A minibinder against D-aminopeptidase

The target is D-aminopeptidase from an Acidimicrobiaceae bacterium, possibly one domain of it: MITMGYKAGVGTAARFIDGLGTVGVLLLCNFGDRRSMRIAGVNVGRHLDDGAIPVAPTLDTGGSCLGVVMTDVSLDARQLARVARRVGLGLARVGSVAHHGSGDIFCAVSTTNRLPRNASGRVTVELVADGSLDAVFTAVVDATEEAVCNALFVADTVTGVDGHIAPGLPVDRVLALIDAPAMGTGRARRRG

The starting binder is: MRYRRHSDRDYLRFVSMQFPFVDDDGHIYFVGIEFIGEDSDLSEREVVRRVKRVLREFLREYR

Folding the sequences together gives this model.
């Protein structure tokens, strides 16, 4: 898979929400371009697009992302659709604009809503109120941002059977760009 | 160009879907899907098929 012009694996991350439960995000994405890539609020891709690192094979047109949210927060299908929608906001934090030709599939499932298929009569489910969903939305956005970063930071450069190169993220250079005081994000004060 | 000729193909398609997913052990889950395919050639049926495939594999590992 190619994400933001680099080799990327499956991205995963999780968040614990005190008083509600856990949210996990899994990403299978081929999207974005290198110049737009953002990590920790910094447009690192703009500074990495200098021709020194080969551009991955052309899969950058259209692109697609499959995002899966799994949670033990008690939600119904309507609430889960609202939760799934927030994956796109997390992708935007890393530089996605959902290009014109993109086909993005976001889904969410709650593991606490497991009903026996042979149940009959009435069933009881517990649901959180919609007013609690902002915490879940925040967790999805944050976990999605981290999941992309996790997929990029661990990927190695790969040469395909036809000799095409899928470059791994230049991690040391990315970390230097994030920590530079001249980038002006306020992140330097919070680095430690 | 008349805008009607583009209304069904070029405009945003938002699909919010809800369906009971049944895992290999017969448990029913609520699932929410948001598909955003403004100029994608993916059908709604293909979107559901891809979601079901991933959920079947992933929930079996983490149930």

All structures and binding outcomes here are a computer model's predictions, not measurements.

Trial 1 makes three swaps along the binder's second strand: I28Q, E34N and F35Y. Ile28 rests against target Arg117, Glu34 forms a salt bridge with target Arg85, and Phe35 covers target Gly103, Asp104 and Ile105. The predicted outcome is no real change in binding, so the starting design remains the template. The Arg117 contact and the salt bridge go, but the backbone hydrogen bonds to target Leu115 and Phe106 survive, suggesting that strand pairing matters more here.

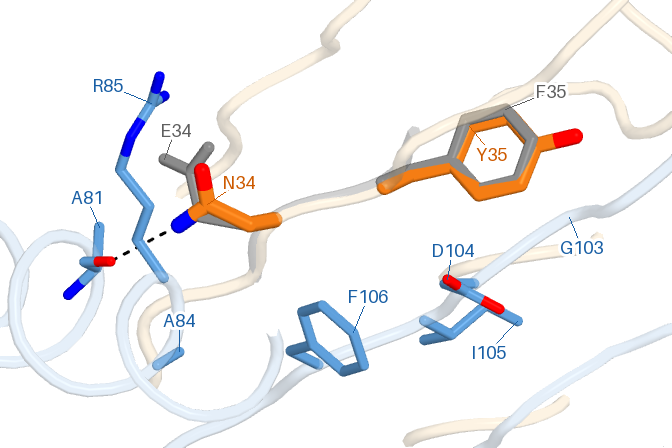
E34N and F35Y, old side chains gray and new ones orange, beside target Arg85, Ile105 and Phe106 in blue. Only one of the repeated predictions is pictured each time, with dashes for its possible hydrogen bonds; the text counts only contacts that most of the models share.

Trial 2 brings Y29E, F35L and D39N. Tyr29 lies against target Val109 and Thr111 and hydrogen-bonds to Arg114, Phe35 covers the target's Ile105 patch, and loop residue Asp39 hydrogen-bonds to target His100. These swaps undermine the modelled interaction, and no reliable pose emerges. Losing two aromatic surfaces is a plausible cause.

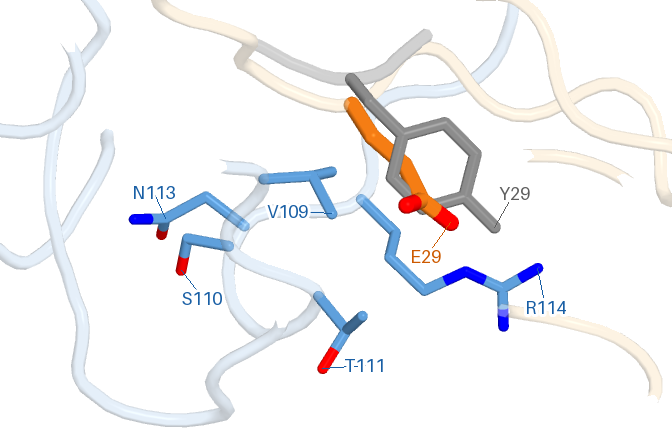
Y29E beside target Val109, Thr111 and Arg114.

Trial 3 combines Y29W with I36L and L55P. Tyr29 and the helix residue Leu55 both touch target Val109, while Ile36 leans on target Phe106. Carrying these swaps, the binder is predicted to bind worse than the template. Its contacts are uncertain, but I suspect the proline, which cannot donate the backbone hydrogen bond a helix needs.

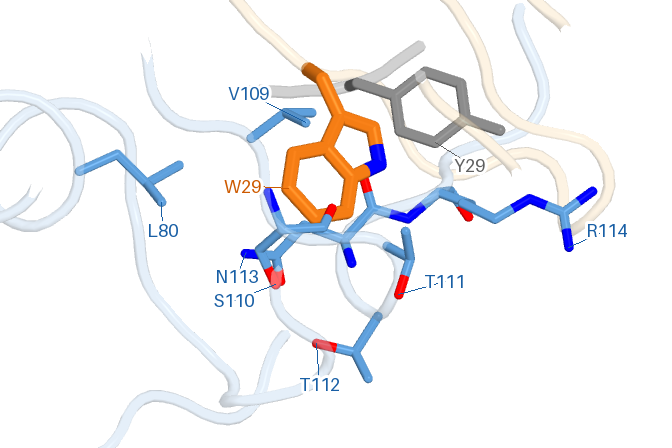
Y29W laid onto the template's pose, near target Val109, Thr111 and Arg114.

Trial 4 pairs R9V, in a loop with no lasting target contact, with F35Y, where the ring spans target Gly103 to Ile105. When these enter the template, predicted binding holds steady, and neither is kept. Tyr35 still touches Gly103 and Ile105, so its ring probably does the same job. Binder Glu38 gains a backbone hydrogen bond to target Ser102, without evident benefit.

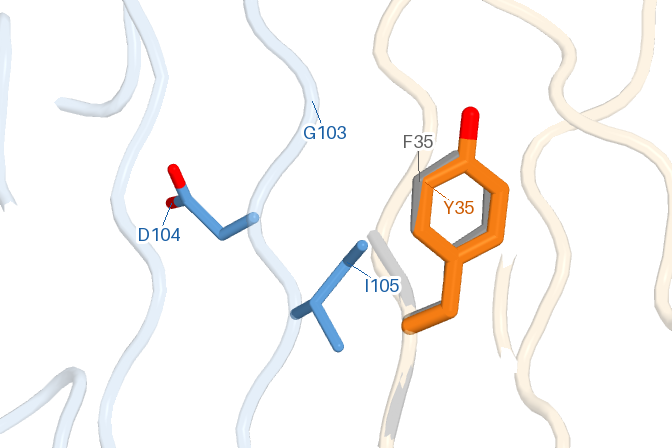
F35Y beside target Gly103, Asp104 and Ile105.

Trial 5 repeats F35Y alongside S40E, replacing a loop serine that grazes target Ser102 and Gly103. The computed outcome is again little change, and the template stands. Tyr35 retains only its Ile105 contact, Glu40 finds no steady partner, and the Glu38 backbone bond reappears. Covering target Ile105 may be the ring's main task.

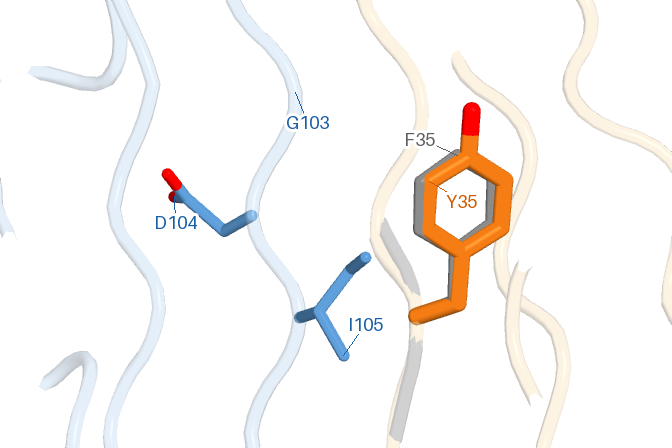
F35Y in this variant, with target Gly103, Asp104 and Ile105.

Trial 6 takes S40D in that loop with two helix swaps, V47W and L55F. Val47 sits against target Ile105, and Leu55 against target Val109. With these swaps the predicted interaction weakens, and the binder cannot be placed with confidence. The larger rings may keep the helix from settling onto the target's sheet.

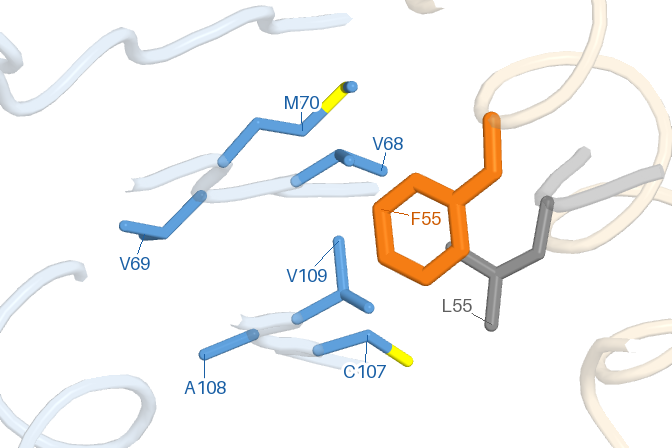
L55F among target Val68, Met70, Cys107 and Val109.

Trial 7 tries E34Q, S40T and L55F, altering the partner of target Arg85, the loop serine and the leucine on target Val109. This binder is expected to bind less well than the template, and its pose is unresolved. Since trial 1 tolerates losing the salt bridge, Phe55 is the likelier culprit.

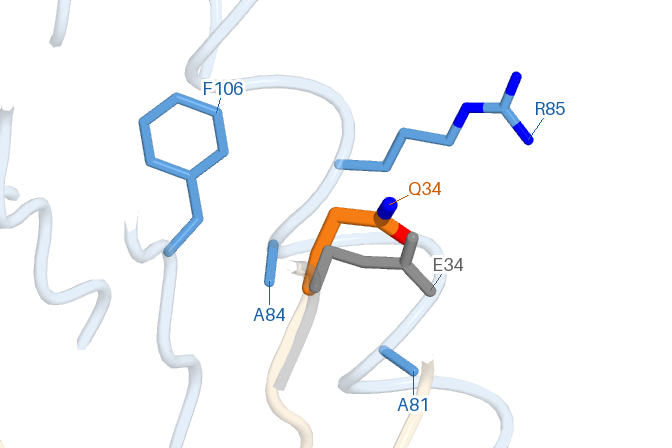
E34Q near target Ala84, Arg85 and Phe106.

Trial 8 introduces I36F and L55Y, where aliphatic side chains meet target Phe106 and Val109, respectively. With both in the template, modelled binding declines, leaving no dependable contacts to inspect. Crowding at position 55 would fit the phenylalanine variants too, though Phe36 could contribute.

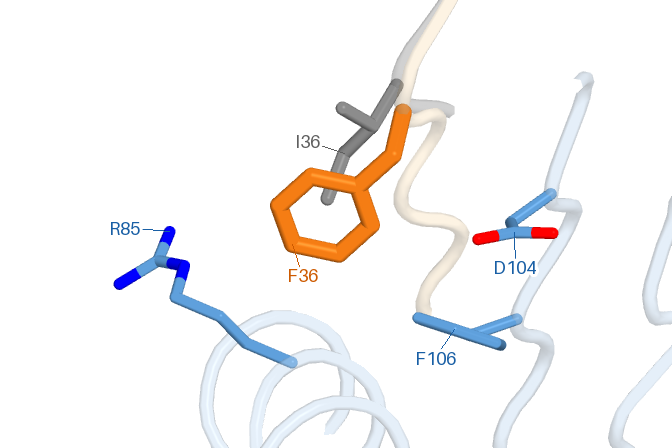
I36F beside target Arg85, Asp104 and Phe106.

Trial 9 makes the swaps E38N and F58L. Loop residue Glu38 only brushes target His100 and Ser102, while Phe58, on the helix, covers target Leu26, Val68 and Met70. The predicted outcome is an improvement, and this becomes the template. Asn38 nestles against His100 and Ser102, hydrogen-bonding to the serine's backbone and side chain. Leu58 keeps only Val68, and binder Arg50 leaves target Ile105. The short amide may secure the loop, or leucine may seat the helix more comfortably; the trial cannot separate the two.

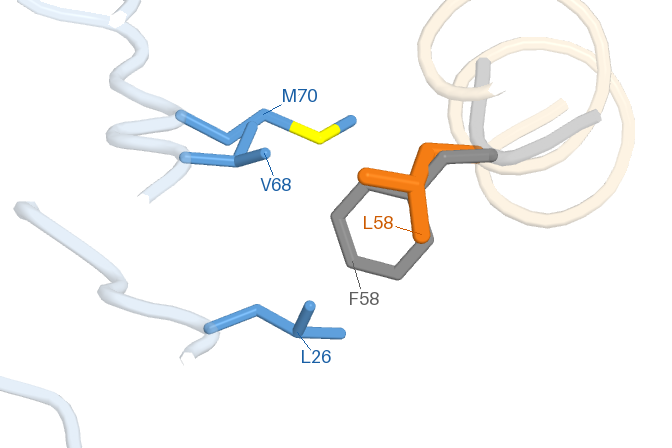
F58L against target Leu26, Val68 and Met70.

Trial 10 combines I33L, L55P and R63Q. Ile33, on the second strand, skims target Ala81 and Ile105 to Cys107, Leu55 touches target Val109, and Arg63 lies near the like charge of target Arg114. Together the swaps severely undermine the predicted interaction, and no convincing pose remains. Any relief of repulsion is probably outweighed by proline disrupting the helix.

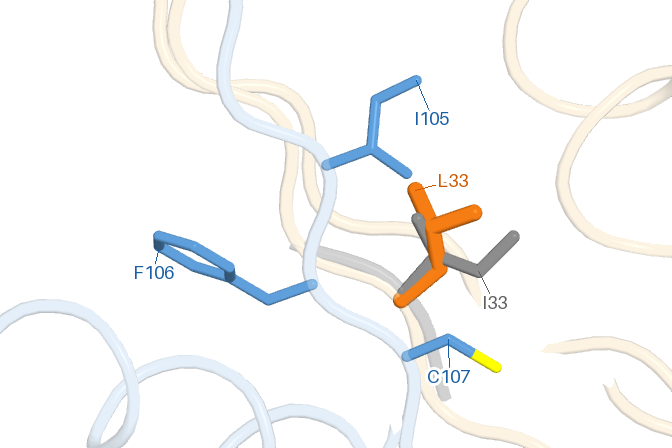
I33L beside target Ile105, Phe106 and Cys107.

Trial 11 pairs Q18F with F35N. Gln18, on the first strand, meets Ala77 and Arg78 of a target helix, and Phe35 rests on target Ile105. Carrying both swaps, the binder is computed to bind worse than the template. Phe18 additionally reaches target Ala81, Asn35 hydrogen-bonds to the backbone of target Asp104, and Ile36 picks up target Phe106. However, position 35 leaves Ile105, and Asn38 loses a bond to target Ser102. The new contacts apparently cannot make up for those losses.

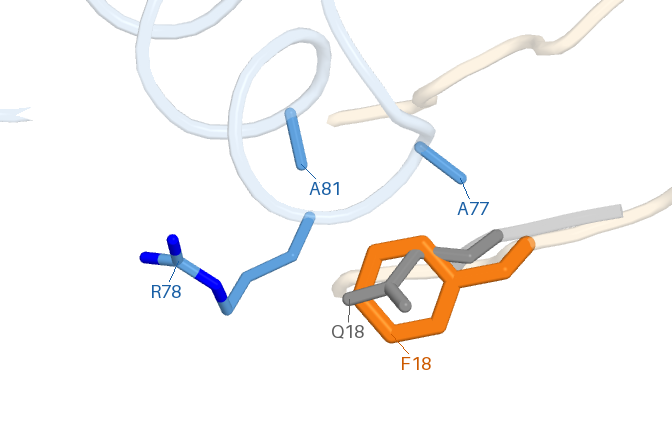
Q18F against target Ala77, Arg78 and Ala81.

Trial 12 makes three strand swaps, S16T, F19I and H27Y. Ser16 grazes target Ala81, Phe19 has no steady target partner, and His27 lies against target Arg114 and hydrogen-bonds to it. When these are introduced, predicted binding improves, and all three are carried forward. Tyr27 gives up the hydrogen bond but spans Arg114 and neighbouring Pro116, while contacts at 16 and 19 are unchanged. Binder Val54 gains target Val68, and Ile28 loses packing against target Leu115. The broader ring is a reasonable explanation, though it is never tested alone.

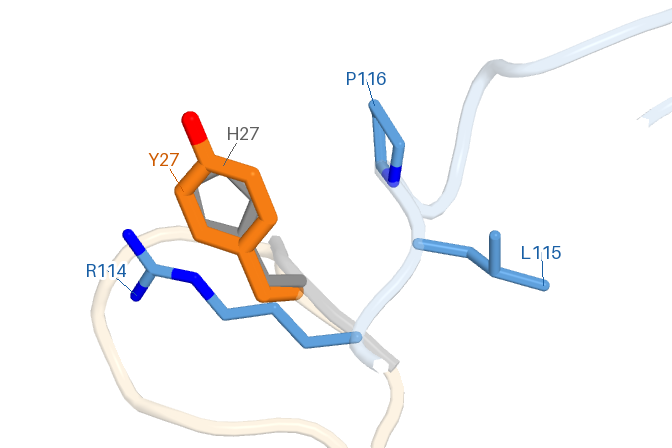
H27Y beside target Arg114, Leu115 and Pro116.

Trial 13 brings V31F, D39Y and Y62T. Val31 on the second strand touches target Val109, Asp39 holds target His100 through a backbone bond, and Tyr62 on the helix covers target Met70 and Thr111. The modelled outcome is a steep decline, with no trustworthy pose. Phenylalanine may overfill the space by Val109 while threonine leaves Met70 exposed.

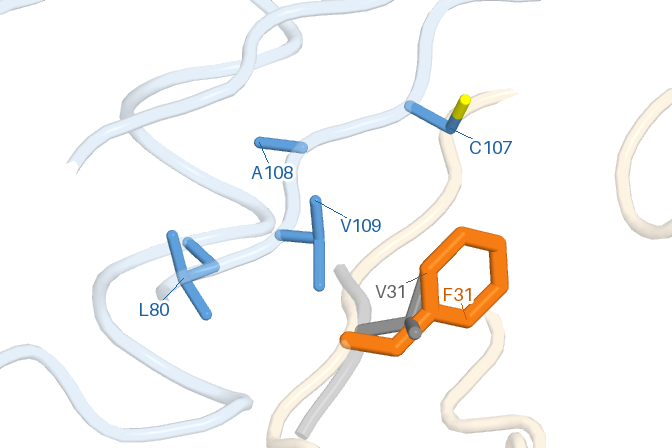
V31F among target Leu80, Cys107, Ala108 and Val109.

Trial 14 changes charges with Q18E, N38R and K52E. Gln18 touches target Ala77 and Arg78, Asn38 engages target His100 and Ser102, and helix residue Lys52 makes no lasting target contact. These swaps reinforce the predicted interaction and join the template. Glu18 keeps the same neighbours, but Arg38 only skims the target loop, and binder Asp39 lets go of His100. Elsewhere, binder Asp23 gains a salt bridge to target Arg114, and Arg50 returns to target Ile105. Better charge matching with the target's arginines may explain the gain, and the Asn38 hydrogen bonds appear dispensable.

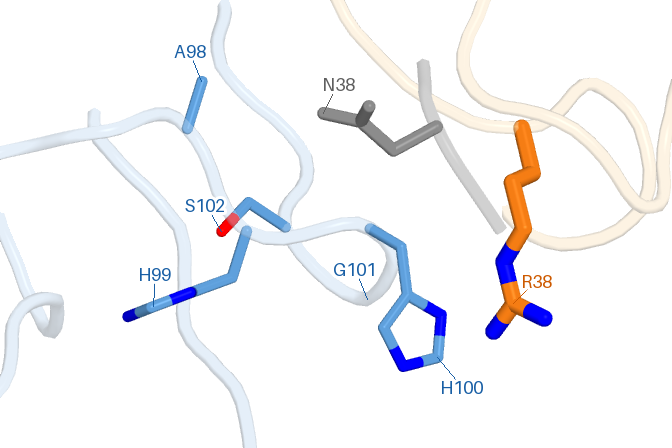
N38R near target His100, Gly101 and Ser102.

Trial 15 tries Y11K and S40D in loops and E61A on the helix, all at positions without steady target contacts. So altered, the binder is predicted to bind much like the template, which is retained. The new residues find no partners either, which probably explains the indifference.

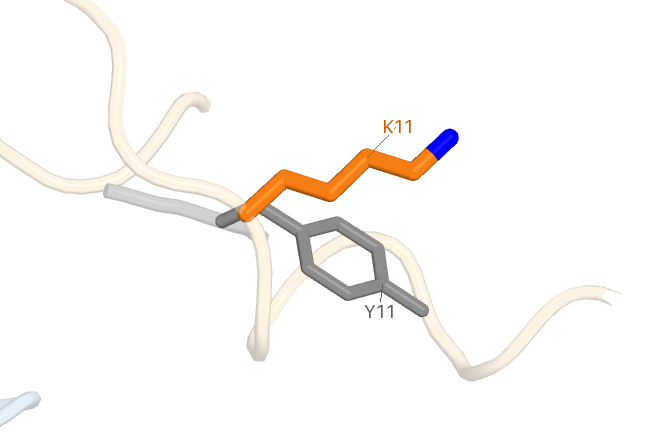
Y11K, with no target residue close enough to draw.

The best design is therefore that of trial 14, carrying S16T, Q18E, F19I, H27Y, E38R, K52E and F58L. It has a confidently modelled interface and is predicted to bind far better than the start: MRYRRHSDRDYLRFVTMEIPFVDDDGYIYFVGIEFIGRDSDLSEREVVRRVERVLRELLREYR

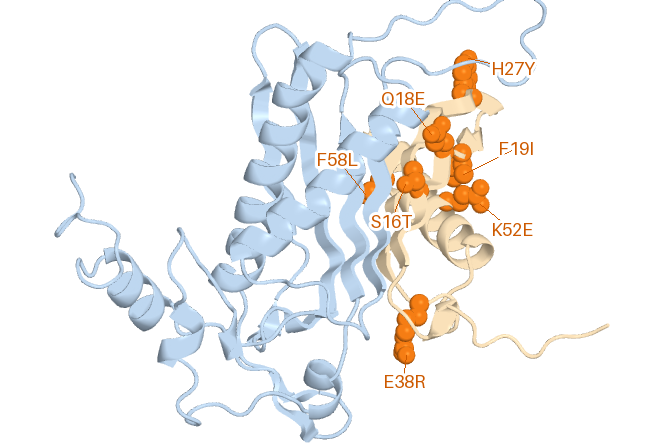
The final complex, with the target pale blue, the binder pale orange and the changed side chains as orange spheres.

The predictions favor a binder strand whose backbone, at positions 26, 28, 32, 34 and 36, pairs with target Arg117, Leu115, Ala108, Phe106 and Asp104. Along it they favor aromatic rings at 27, 29, 30 and 35, with phenylalanine or tyrosine serving at 35, and a compact valine at 31. The binder's helix covers the target's hydrophobic sheet with valines at 47, 51 and 54, leucines at 55 and 58, and Tyr62. Around this core, acidic residues at 18, 23, 25 and 34 suit target Arg78, Arg114 and Arg85, although the charge at 34 seems optional. Binder Thr16 also hydrogen-bonds to Arg85 in the final model.

The predictions most consistently disfavor proline or an aromatic ring at 55. They also argue against extra bulk at 31 and 47 and against removing the rings at 29, 35 and 62, but more tentatively, since each of those swaps comes in company with others.